User: What surface of the HicB family antitoxin from a Chloroflexota bacterium does this nanobody cover?

Target: MSEQFDHYSVVIQWSVPDNVYIARVPELPGCETHGSTYEEAIQRIQEVIELWIDASKEWGKPIAAPRVLLAS

Starting nanobody: QVQLVESGGGLVQAGGSLRLSCGASGTGATELLTGWYRQASGKQRELVASINSEGGTNYADSVKGRFTISRDNAKNTVYLQMNSLKPEDTAVYYCKALYRERGFLFVYWGQGTQVTVSS

In silico complex, binder last:
Amino acid sequence: MSEQFDHYSVVIQWSVPDNVYIARVPELPGCETHGSTYEEAIQRIQEVIELWIDASKEWGKPIAAPRVLLAS
Amino acid sequence: QVQLVESGGGLVQAGGSLRLSCGASGTGATELLTGWYRQASGKQRELVASINSEGGTNYADSVKGRFTISRDNAKNTVYLQMNSLKPEDTAVYYCKALYRERGFLFVYWGQGTQVTVSS
Repeated sequence: MSEQFDHYSVVIQWSVPDNVYIARVPELPGCETHGSTYEEAIQRIQEVIELWIDASKEWGKPIAAPRVLLAS
Repeated sequence: QVQLVESGGGLVQAGGSLRLSCGASGTGATELLTGWYRQASGKQRELVASINSEGGTNYADSVKGRFTISRDNAKNTVYLQMNSLKPEDTAVYYCKALYRERGFLFVYWGQGTQVTVSS
């Protein structure tokens, strides 16, 4: 796993119409998946982030940095 | 829903060649990226080669010039041609792919296929 592209934000929200938890990465528009549980959604989005980074490098697309909390 | 099945692994002497296949089945999904990964005993899994939906490829430095990844869209199959094999190429090889299904992304794995290169 690449340490340069680590610590991305994840937002998990219940989708009423889809009846699943949607996981999305705010820094990476379009990087979204879903799961039937919180645990499944978080596992899947982590796998998706990894391959999203691989694809972006291959396509030569810029990759937004993770939005991390800094010291106060 | 997509299922990936690897084949083509086996035992080969150093300097030999093998061709791995990753067959995909399923409907309603668009392939974005397929990669071959390998995991040697006691080591972490590493990316070996990848191919995107437009045919762009990427290779690990350790396999450049020896391995070639390719796709046959008619068969929904991604191949890894491995030439000039070395004992250090011994590992379980997995295909792993990123798919888009109805606006969402999913990762699928195969079960893995063993490649053993004897000296």

Model: It covers a helical face running from target R44 to W59, plus neighboring strands bearing I22, E32, T33 and H34. Numbering is sequential along each chain, rather than by an antibody scheme. All structures and binding changes here are computed, with no measurement to confirm them.

User: Binder G56 and N58 in CDR2 graze and pack against target E58, respectively. Binder F104 in CDR3 rests on target I22, E32, T33 and H34. Would G56Y/N58S/F104L strengthen predicted binding?

Model: No, it would weaken sharply. The variant has no reliable pose, and no single substitution can be blamed.

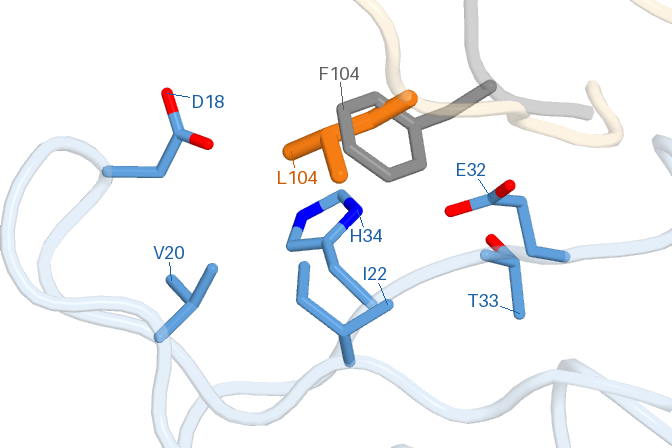
F104L near target I22 and E32–H34, with the old side chain gray, the new one orange and target residues blue. In every panel, a dashed line is a polar contact in that particular model; the text goes by what most predictions agree on, which may be fewer bonds.

User: Binder I51 in CDR2 only brushes target E58, while F104 covers the strands. Does I51R/F104T improve predicted binding?

Model: No, it makes it far worse, with no dependable pose. Threonine may cover too little of the strands, though the arginine could also be responsible.

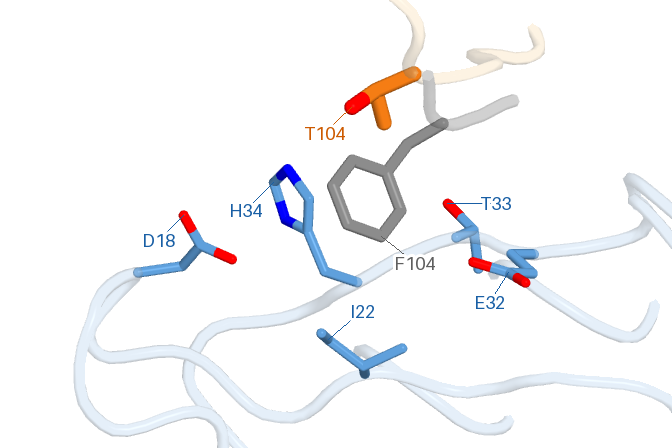
F104T, overlaid on the parent's pose, near target I22 and E32–H34.

User: Binder L32 in CDR1 grazes target W59, and binder K96 in CDR3 forms a salt bridge with target E50 and touches L51. If I skip L32N/K96R/F104I, which also replaces the ring on the strands, would I miss a better binder?

Model: No, predicted binding declines steeply. Arginine preserves the charge, but the uncertain pose leaves the cause open.

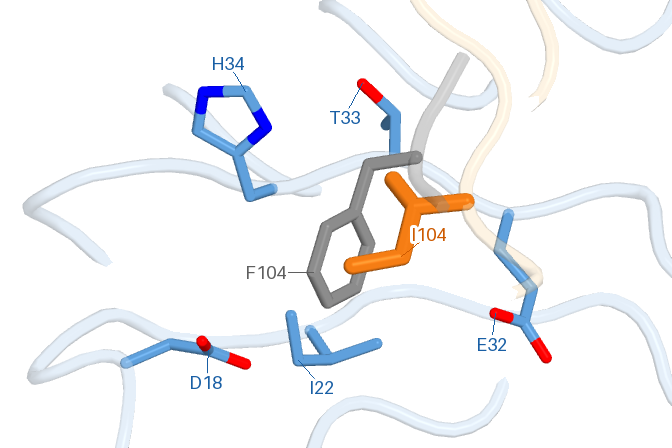
F104I near target D18, I22 and E32–H34.

User: Binder V107 in CDR3 sits against target E47, V48 and L51. Changing it along with binder L32 and K96, does L32W/K96M/V107W hold the target more firmly?

Model: No, far less firmly in the prediction, and without a trustworthy pose. Methionine cannot form the salt bridge, and tryptophan may crowd the helix.

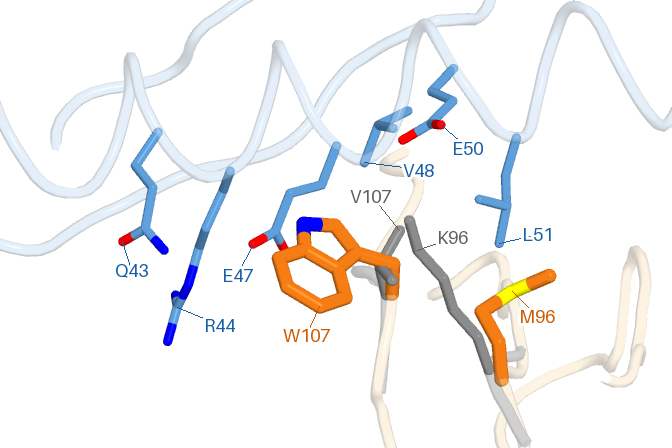
V107W and K96M, overlaid on the parent's pose, near target E47, V48, E50 and L51.

User: Binder N52 in CDR2 leans on target W59. Say whether N52L raises predicted binding.

Model: It does. Leucine touches target A55 and E58 as well as W59, so added nonpolar contact probably helps. This becomes the parent sequence, the design that new variants are built on and compared with.

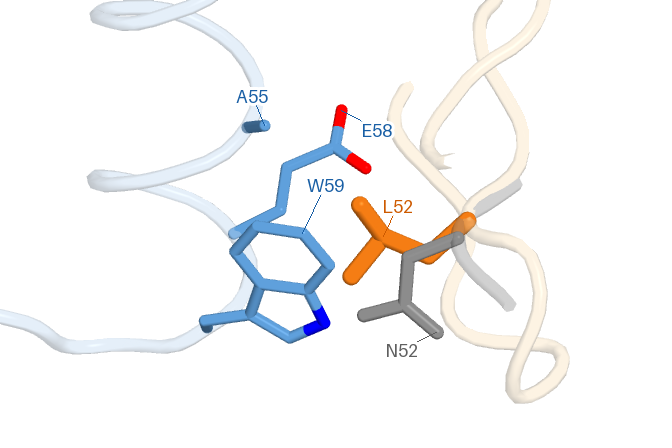
N52L beside target A55, E58 and W59.

User: Binder S50 in CDR2 hydrogen-bonds to target E58, which G56 grazes, and binder L98 in CDR3 contacts target V48 and L51. Would S50R/G56S/L98M make binding stronger?

Model: Yes, it is predicted to, and all three substitutions carry forward. Binder R50 forms salt bridges with target D54 and E58, S56 brushes target W59, and M98 keeps only target L51. Binder L32 and L33 lose their packing on target W59 and A55, respectively, and binder Y37 loses its hydrogen bond to target D54. Charge pairing plausibly outweighs these losses, but the arginine's contribution is not isolated.

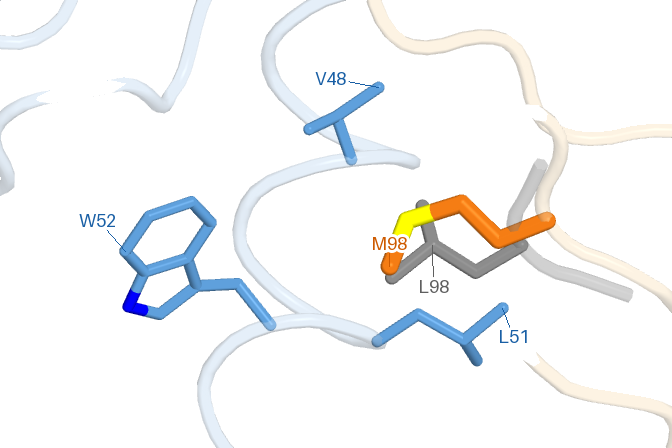
L98M near target V48, L51 and W52.

User: Binder F106 in CDR3 packs against target H34 and R44. Does F106W improve predicted binding?

Model: No, it becomes much worse, and no convincing pose emerges. The larger ring may not fit between those residues.

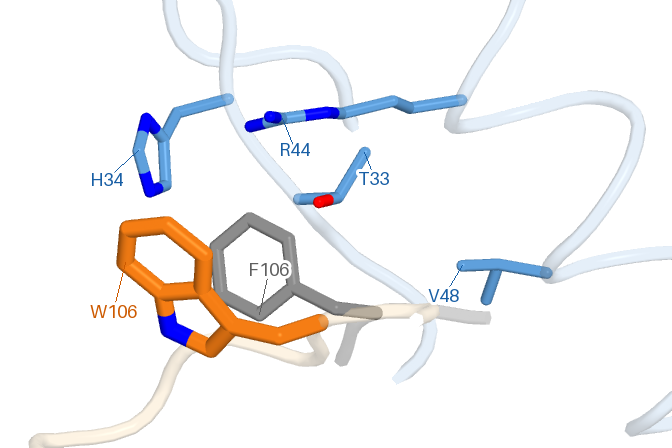
F106W near target T33, H34, R44 and V48.

User: Binder F104 still lies on target I22 and E32–H34. Would leaving out F104L alone mean missing a better binder?

Model: No, predicted binding falls sharply. Leucine touches the same residues and binder L52 gains contact with target E58, but binder F106 loses target R44. Perhaps the flat ring both fits the strands better and positions the surrounding loop.

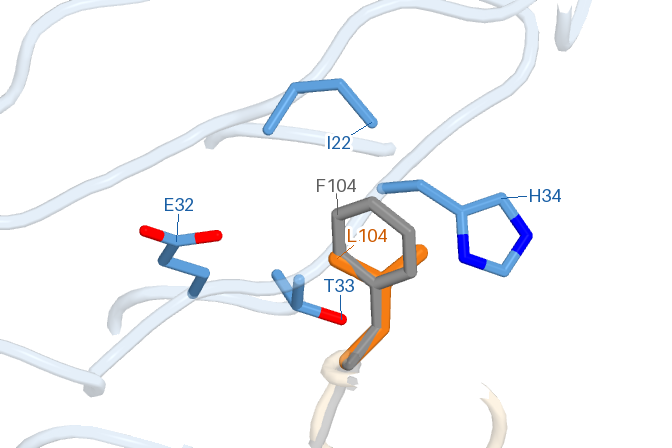
F104L against target I22 and E32–H34.

User: Binder R50 pairs with target D54 and E58, K96 now just packs on target L51, and F104 covers the strands. I'm curious whether R50K/K96W/F104Y binds more firmly.

Model: No, predicted binding is far weaker, with no reliable pose. Keeping a positive charge at binder 50 and a ring at 104 is insufficient here, though the bulky tryptophan could be at fault.

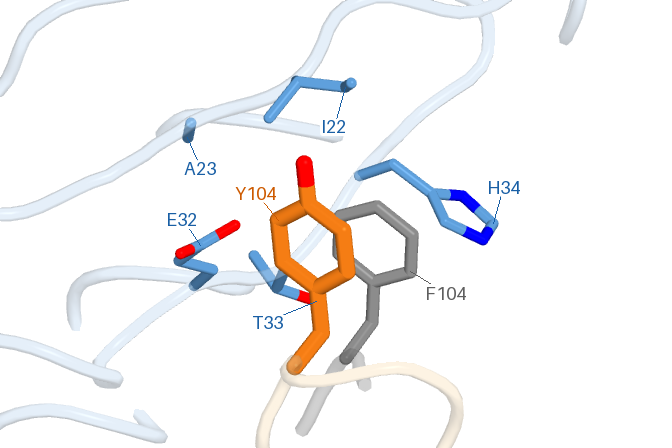
F104Y, overlaid on the parent's pose, near target I22, A23 and E32–H34.

User: Binder L105 in CDR3 hydrogen-bonds through its backbone to target E32 and T33, and packs against target V48 and W52. Say whether L105T raises predicted binding.

Model: It doesn't; it lowers it greatly, leaving the pose uncertain. Threonine is probably too short and polar for this hydrophobic spot.

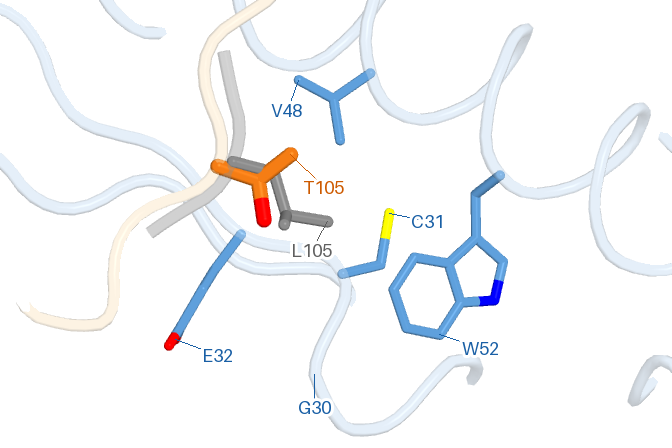
L105T near target E32, V48 and W52.

User: If F106S replaced the binder ring resting on target H34 and R44, would binding get stronger?

Model: No, it is predicted to weaken greatly. Serine only skims target T33 and H34 and misses R44. Binder F104 gains contact with target D18, which apparently cannot make up for the lost ring.

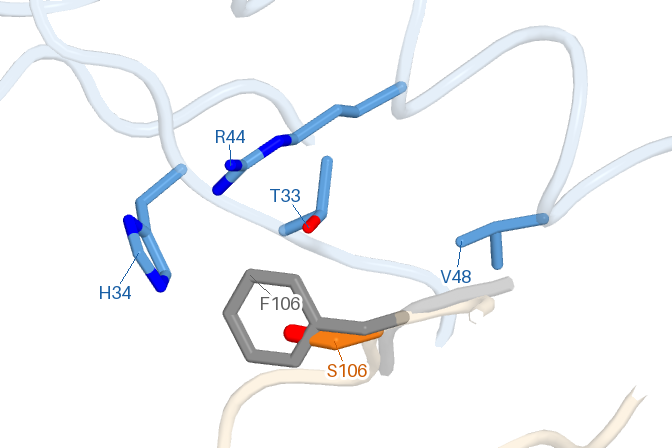
F106S near target T33, H34, R44 and V48.

User: Binder N58 now hydrogen-bonds to and packs against target E58. Does N58I improve predicted binding?

Model: Yes, and it joins the parent sequence. Isoleucine gives up the hydrogen bond but touches both target E58 and W59, while binder R50 stops packing on E58. Covering the tryptophan may repay those losses in this setting.

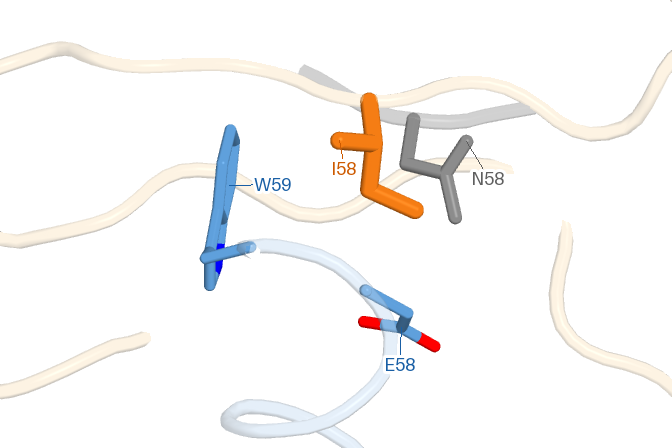
N58I beside target E58 and W59.

User: In this parent, binder F106 still contacts target H34 and R44. Would I miss a better binder by dropping F106W here?

Model: No, predicted binding again declines steeply, without a dependable pose. Since serine also fares poorly, the site seems to favor phenylalanine's size.

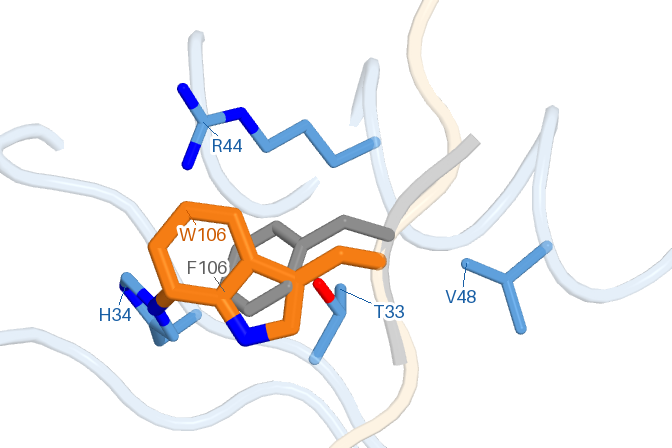
F106W beside target H34 and R44.

User: Does F104N, replacing the binder ring on target I22 and E32–H34, leave the target bound more firmly?

Model: No, much less firmly in the prediction, with no credible pose. A small polar amide probably cannot replace that broad nonpolar face.

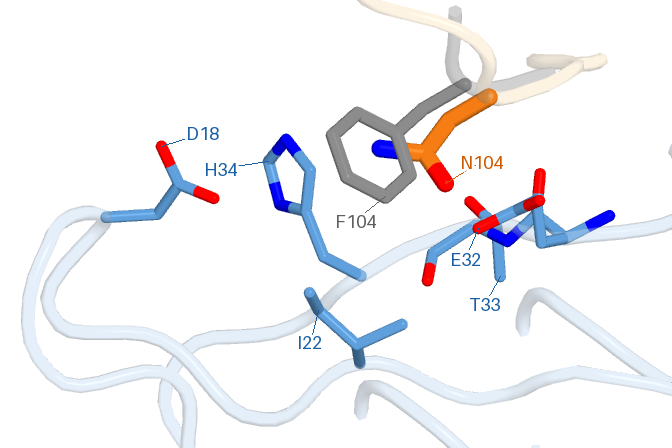
F104N, overlaid on the parent's pose, near target I22 and E32–H34.

User: Binder G103 in CDR3 grazes target E32, L105 contacts target E32, T33, V48 and W52, and V107 meets target E47, V48 and L51. Say whether G103A/L105A/V107I raises predicted binding.

Model: It doesn't; it lowers it sharply, and the pose is unresolved. Losing leucine's hydrophobic bulk is a plausible cause, though the others may contribute.

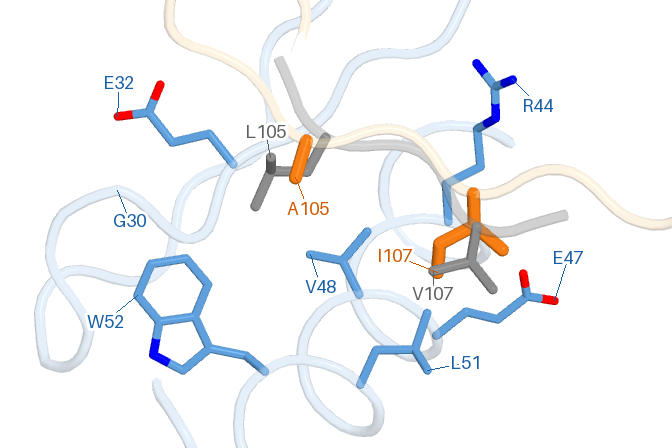
L105A and V107I near target E47, V48, L51 and W52.

User: With binder G103 brushing target E32 and F104 on the strands, would G103T/F104I strengthen binding?

Model: No, it is predicted to be far weaker. Threonine hydrogen-bonds to target E32, and binder K96 regains its salt bridge with target E50. However, binder I104 misses target I22, and binder I58 loses target W59. The polar gains seemingly cannot offset poorer packing.

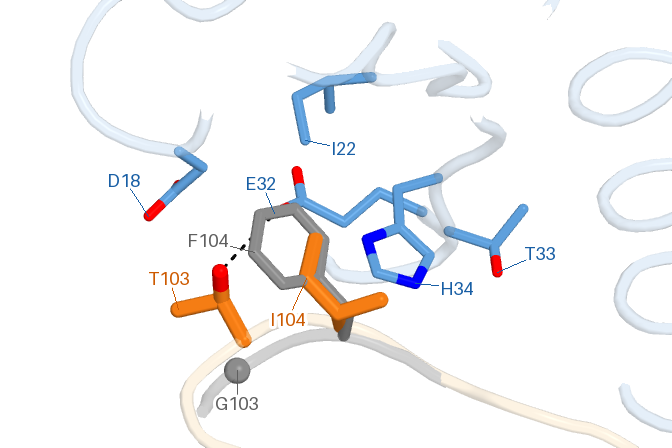
G103T and F104I near target I22 and E32–H34.

User: Binder L105 has its backbone bonded to the strand and its side chain on target V48 and W52. Does L105V improve predicted binding?

Model: No, it makes it far worse. Valine keeps the backbone hydrogen bonds and the contact with target V48, but falls short of target W52. Reach therefore seems to matter, consistent with the threonine and alanine variants.

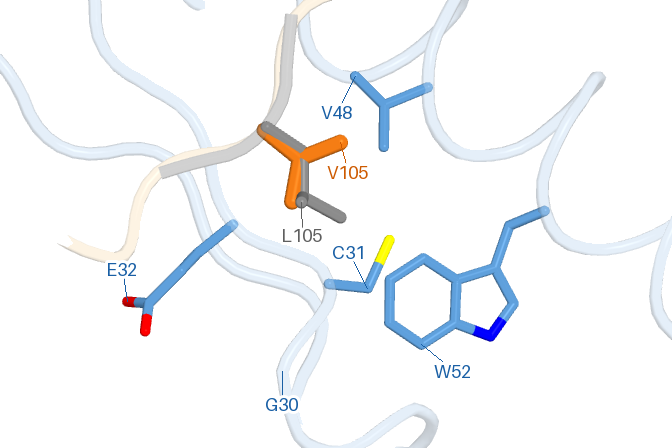
L105V near target E32, V48 and W52.

User: Binder V107 packs against target E47, V48 and L51. Would dropping V107I cost me a better binder?

Model: No, predicted binding declines, though less steeply than with L105V. Isoleucine touches the same residues, so contacts don't explain the loss; the space may simply be tight.

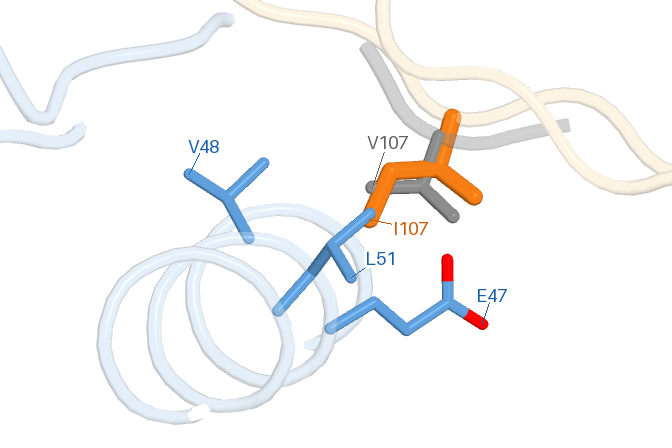
V107I against target E47, V48 and L51.

User: Binder L52 now touches only target W59, and binder I58 touches target E58 and W59. Does L52N/I58S hold the target more firmly?

Model: Yes, more firmly in the prediction, and both substitutions are kept. The restored asparagine still packs on target W59, while serine packs against and hydrogen-bonds to target E58. That bond may help, but neither substitution is isolated. The earlier gains from leucine and isoleucine may depend on their surroundings.

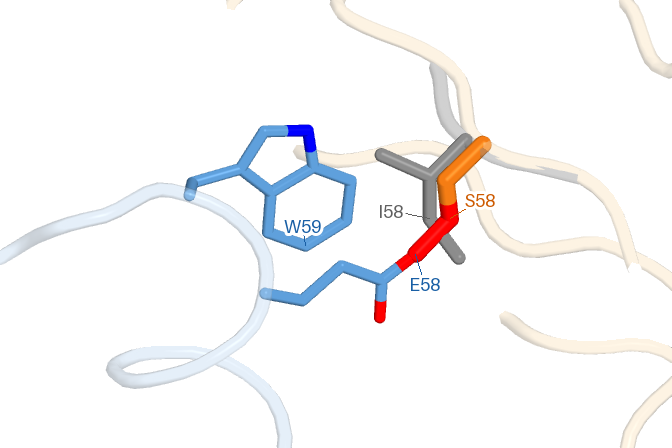
I58S beside target E58 and W59.

User: Which design comes out best overall?

Model: That last variant, which differs from the start by S50R/G56S/N58S/L98M. Its predicted binding is far better than the start's, and its modelled interface is confident.

Final nanobody: QVQLVESGGGLVQAGGSLRLSCGASGTGATELLTGWYRQASGKQRELVARINSEGSTSYADSVKGRFTISRDNAKNTVYLQMNSLKPEDTAVYYCKAMYRERGFLFVYWGQGTQVTVSS

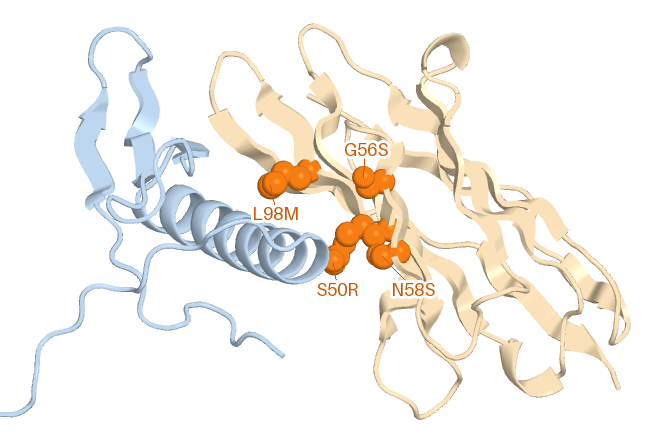
The final complex, with the target pale blue, the binder pale orange and side chains that differ from the start as orange spheres.

User: What does this target want from a binder?

Model: The predictions favor an intact hydrophobic stretch in CDR3. Binder F104 lays a ring on target I22 and E32–H34, and F106 fits another against target H34 and R44. Binder L105 bonds through its backbone to the strand and reaches target V48 and W52, while compact V107 suits target E47, V48 and L51. Every variant altering this stretch is predicted to bind worse, so avoid shrinking, enlarging or adding polarity to these side chains.

CDR2 appears to offer more room for improvement, around target E58 and W59. There the predictions favor a combination: positively charged binder R50 pairing with target E58, small polar S58 hydrogen-bonding to it, and N52 and S56 resting on target W59. Judge these positions together, since a side chain favored in one parent can be bettered when a neighbor changes with it.